# Side-chain replacements in a nanobody against a Litorimonas diphosphokinase

The target is 2-amino-4-hydroxy-6-hydroxymethyldihydropteridine diphosphokinase from Litorimonas.

Target sequence: MNKKMNVAYIALGGNLSNPETTFCQAVAEMRRSEIEIIGVSSLWHSPAWPPELGHPDYVNAALKVETSLTAKNLLSRLHALEALLGRKRSVLNAPRALDLDIIDFAGEVEVNSPILPHPRAHLRAFVLLPIWEIESTWTHPTLHKTSVELLSELPSEDVLDHAVIKRHWLDS

Starting nanobody, numbered sequentially: QVQLVESGGGLVQAGGSLRLSCAASGFTFSILVEAWYRQAPGKEREWVAAIYSADGDIKYADSVKGRFTISRDNAKNTVYLQMNSLKPEDTAVYYCYVLSRDNYWGQGTQVTVSA

All structures and binding effects described here are computed, not measured.

## p.Arg101His

What happens when histidine replaces the nanobody's Arg101, in CDR3?

Result: The modelled interaction gets much weaker, so the starting design remains the template, the best design so far. Arg101 forms a salt bridge with target Glu133, despite lying near the positive Arg167. The variant has no reliable binding mode, perhaps because histidine is shorter and mostly uncharged.

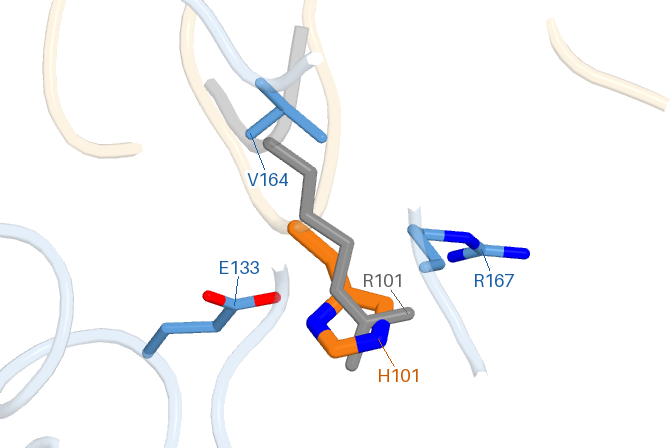
p.Arg101His beside target Glu133 and Arg167, with the old side chain gray, the new one orange and target residues blue. These views use one predicted model apiece and draw its polar contacts as dashes; the discussion ignores those that don't recur across predictions.

## p.Leu99Phe

How does phenylalanine fare at position 99 of CDR3?

Result: It greatly weakens the modelled interaction and is dropped. Leu99 only grazes target Leu129, Val159, Leu160 and His162. The variant cannot be placed with confidence, which may mean this space is too tight for a rigid ring.

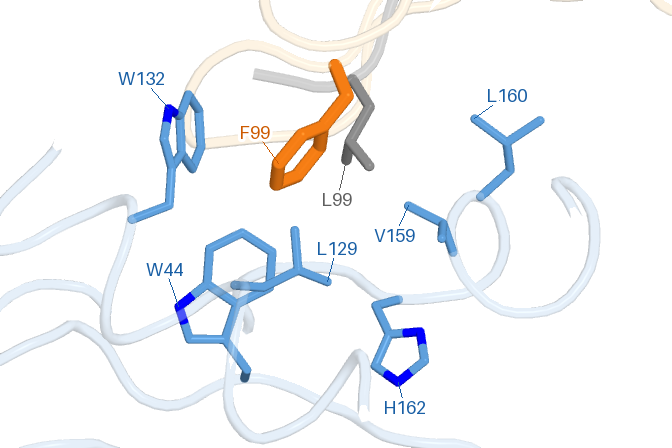
p.Leu99Phe, overlaid on the earlier design's pose, near target Leu129, Val159, Leu160 and His162.

## p.Phe29Leu

What does exchanging phenylalanine for leucine do in CDR1?

Result: The modelled interaction is far weaker, and Phe29 stays. Its ring rests against target Trp132 and Glu133, whereas the leucine variant finds no dependable pose. A broad aromatic face probably suits the tryptophan better than a smaller, branched chain.

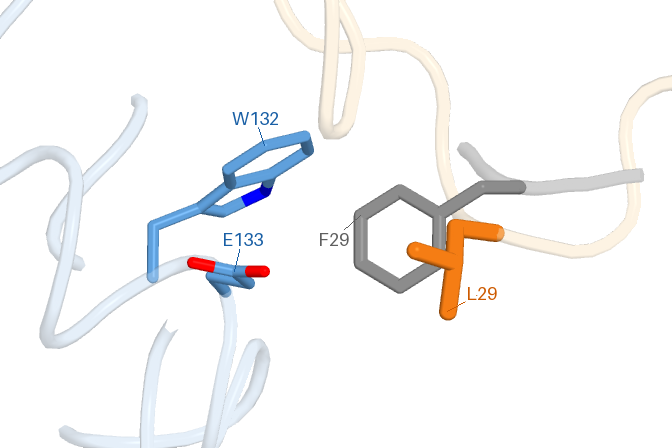
p.Phe29Leu with target Trp132 and Glu133.

## p.Tyr52Phe

What follows from removing the hydroxyl of Tyr52, in CDR2?

Result: A much weaker modelled interaction rules this variant out. Tyr52 lies against target Ser152, and with phenylalanine the complex becomes uncertain. The hydroxyl seems to matter, although the template's contacts do not show why.

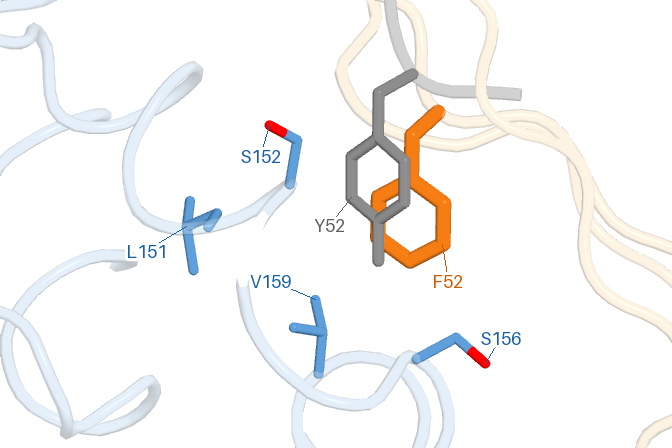
p.Tyr52Phe near target Leu151, Ser152, Ser156 and Val159.

## p.Asp57Lys

How does the design respond to a charge reversal in CDR2?

Result: The modelled interaction gets stronger, and this variant becomes the template. Both aspartate and lysine contact target Ser152, while the nanobody's Lys59 gains a hydrogen bond to the backbone of target Leu154. A positive charge may also suit the nearby target Glu153, though no salt bridge appears.

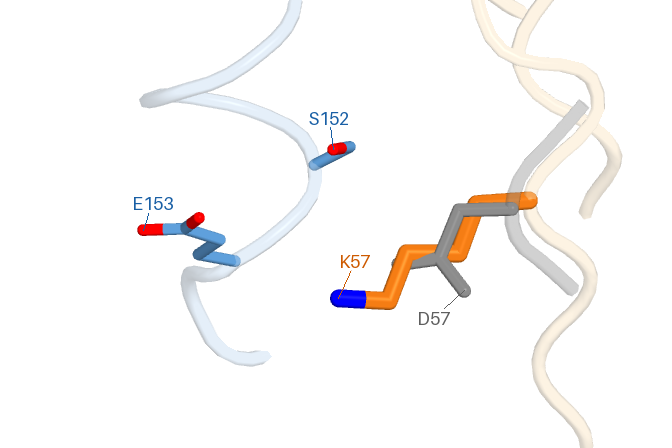
p.Asp57Lys with target Ser152 and Glu153.

## p.Asn103Ser

What is the effect of serine in place of Asn103, in CDR3?

Result: The modelled interaction weakens, so Asn103 is retained. In the current template it sits against target Ala163. Serine gives up that contact and hydrogen-bonds to the backbone of target His162, which apparently does not make up for the lost packing.

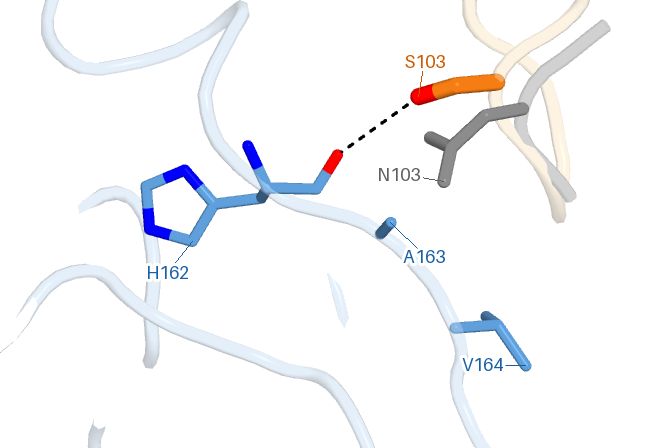
p.Asn103Ser beside target His162, Ala163 and Val164.

## p.Ser100Gly

What happens when position 100 of CDR3 becomes glycine?

Result: This variant has a weaker modelled interaction and is set aside. Both residues only brush target Trp44 and Trp132, with glycine also skimming Val164. Elsewhere, nanobody Ser30 and Leu99 settle against target Trp132 and Leu160 respectively, but Phe29 loses its contacts with target Trp132 and Glu133. A more flexible CDR3 may unsettle the neighbouring CDR1.

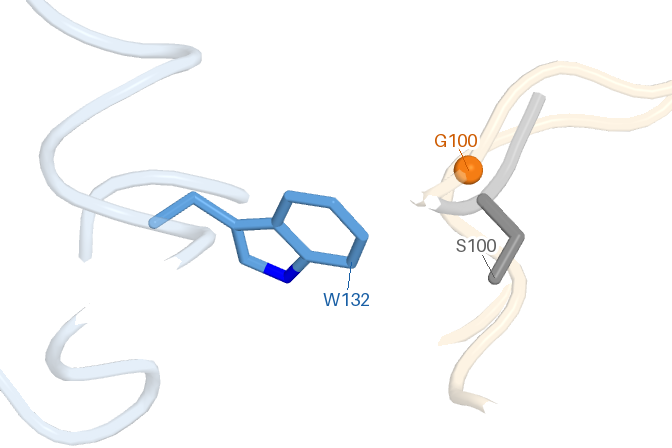
p.Ser100Gly near target Trp132.

## p.Lys59His

How does histidine compare with lysine at position 59 of CDR2?

Result: The modelled interaction strengthens, and His59 joins Lys57 in the template. Lys59 hydrogen-bonds to the backbone of target Ser152 and Leu154. Histidine keeps the Ser152 bond and trades the other for packing and a hydrogen bond with target Ser156, while nanobody Tyr52 gains contact with target Leu151. The compact polar ring may fit this surface more closely.

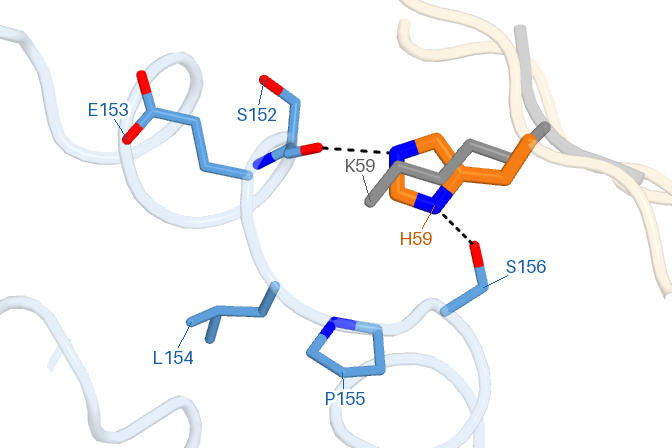
p.Lys59His along target residues Ser152 to Ser156.

## p.Tyr52Thr

What does threonine do at position 52 of CDR2?

Result: It makes the modelled interaction much weaker, and the template is unchanged. Tyr52 now lies against target Leu151 and Ser152, while the threonine variant has no trustworthy pose. Together with the phenylalanine variant, this suggests that the site needs both the ring and the hydroxyl at its tip.

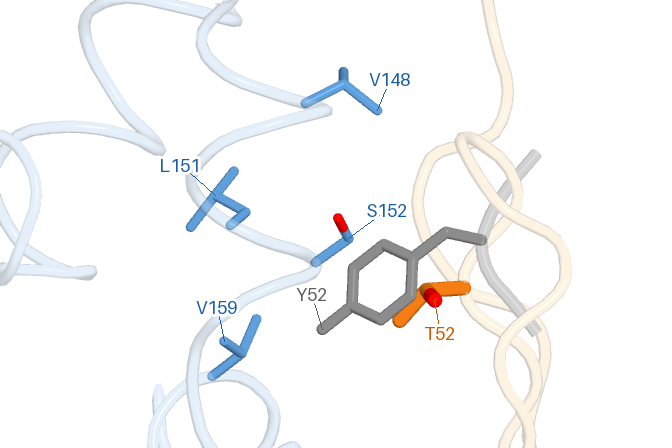
p.Tyr52Thr near target Val148, Leu151, Ser152 and Val159.

## p.Tyr97Asp

What comes of exchanging Tyr97 for aspartate at the base of CDR3?

Result: The modelled interaction weakens sharply, so tyrosine stays. Tyr97 covers target Leu160 and hydrogen-bonds to its backbone. No convincing complex emerges with aspartate, which is probably too short for that bond and brings a charge to a hydrophobic patch.

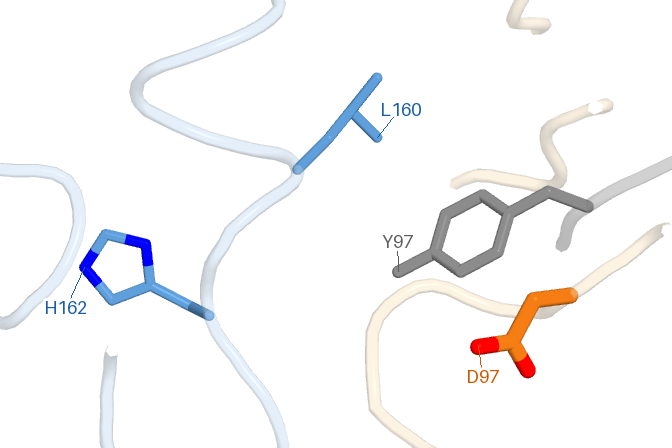
p.Tyr97Asp with target Leu160 and His162.

## p.Asp55Ala

How does alanine perform in place of Asp55, in CDR2?

Result: The modelled interaction is about the same, and the template keeps Asp55. Aspartate hydrogen-bonds to target Ser152, whereas alanine makes no consistent contact. The bond seems to contribute little overall, as is common where water competes for polar groups.

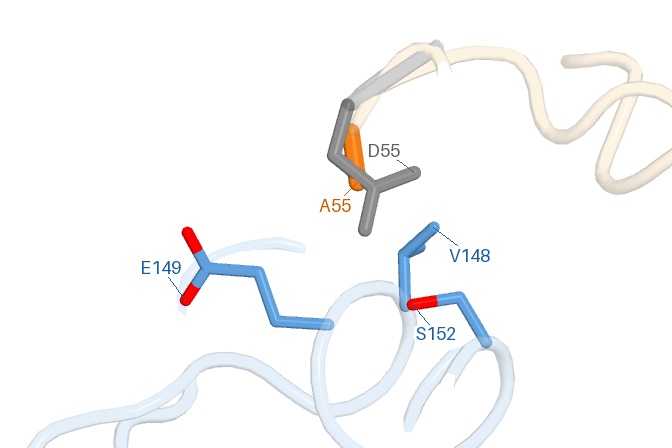
p.Asp55Ala near target Val148, Glu149 and Ser152.

## p.Arg101Lys

What changes when lysine takes the place of Arg101, in CDR3?

Result: The modelled interaction gets weaker, and arginine remains. Lysine keeps the packing and salt bridge with target Glu133 and avoids the close approach to target Arg167, so the contacts do not explain the loss. Considering histidine too, positive charge appears helpful, and arginine's flat guanidinium group may add something beyond charge.

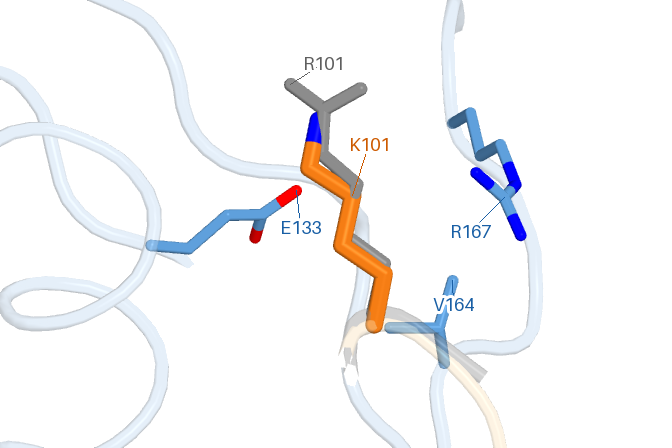
p.Arg101Lys with target Glu133, Val164 and Arg167.

## p.Asp55Ile

What does isoleucine do at position 55 of CDR2?

Result: A stronger modelled interaction makes this variant the template. Ile55 exchanges the hydrogen bond to target Ser152 for packing against target Val148 and Glu149, and nanobody Leu99 gains contact with target Val159. Nanobody Ala54 loses its contact with Val148, His59 its hydrogen bond to Ser156, and Asp102 a salt bridge with target Arg167. Since alanine makes little difference, the gain probably comes from added hydrophobic surface rather than removal of the charge.

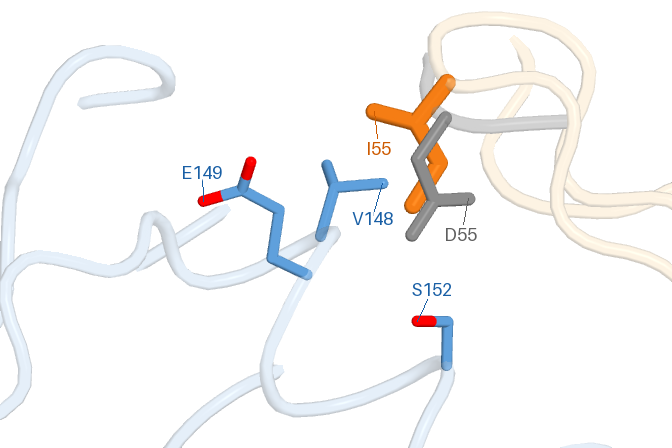
p.Asp55Ile beside target Val148, Glu149 and Ser152.

## p.Leu32Phe

How does phenylalanine compare with leucine at position 32 of CDR1?

Result: The modelled interaction becomes far weaker, and Leu32 stays. Leucine nestles among target Trp132, Val148 and Leu151, and phenylalanine also reaches Leu129 and Val159. Nanobody His59 regains its bond to target Ser156, but Ala35 and Leu99 lose contact with target Leu160 and Val159 respectively. The larger ring may wedge the surfaces apart, even as it touches more residues.

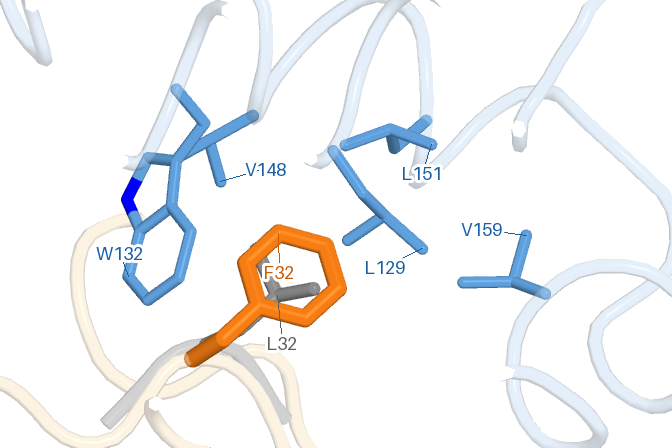
p.Leu32Phe among target Leu129, Trp132, Val148, Leu151 and Val159.

## p.Ser30Pro

What is the effect of proline at position 30 of CDR1?

Result: The modelled interaction is essentially unchanged, and Ser30 is kept. Either residue makes only glancing contact with target Trp132, suggesting a peripheral position that tolerates a stiffer backbone.

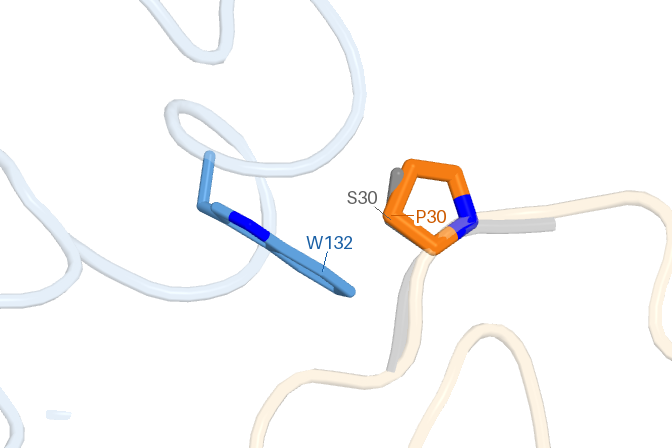
p.Ser30Pro near target Trp132.

## The best design

The best design carries p.Asp55Ile, p.Asp57Lys and p.Lys59His, all in CDR2. Its interface is confidently predicted, and its modelled interaction is much stronger than the starting design's.

Final nanobody: QVQLVESGGGLVQAGGSLRLSCAASGFTFSILVEAWYRQAPGKEREWVAAIYSAIGKIHYADSVKGRFTISRDNAKNTVYLQMNSLKPEDTAVYYCYVLSRDNYWGQGTQVTVSA

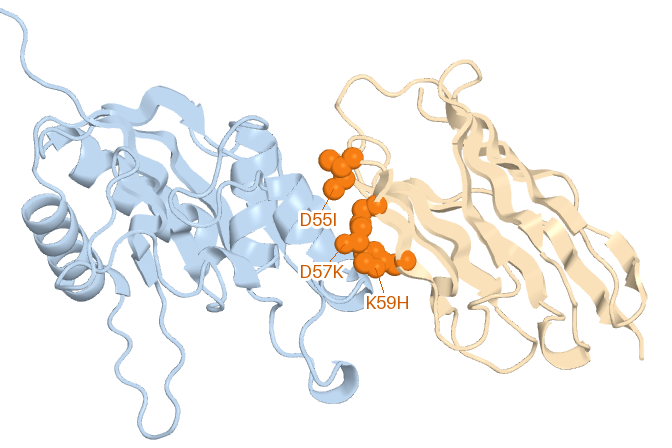
The final complex, with the target pale blue, the nanobody pale orange and the side chains that differ from the start as orange spheres.

## What this target wants from a binder

The predictions favor close-fitting hydrophobic cover of the target's helical surface. That means an aromatic Phe29 against target Trp132, Leu32 among Trp132, Val148 and Leu151, and Leu99 beside Val159. Tyr97 covers target Leu160 and bonds to its backbone. Nanobody Val33, Ala35, Tyr37 and Trp47 also surround Leu160, though none is varied here.

In CDR2, they favor a sizeable hydrophobic side chain at 55, lysine over aspartate at 57 and histidine over lysine at 59. Position 52 prefers tyrosine, which in the final model hydrogen-bonds to the backbone of target Leu151. In CDR3, they favor Arg101 opposite target Glu133 and Asn103 against Ala163.

The predictions argue against phenylalanine at 32 or 99, smaller side chains at 29, 52, 101 or 103, aspartate at 97 and glycine at 100. At this site, an extra contact or hydrogen bond does not by itself mean stronger predicted binding.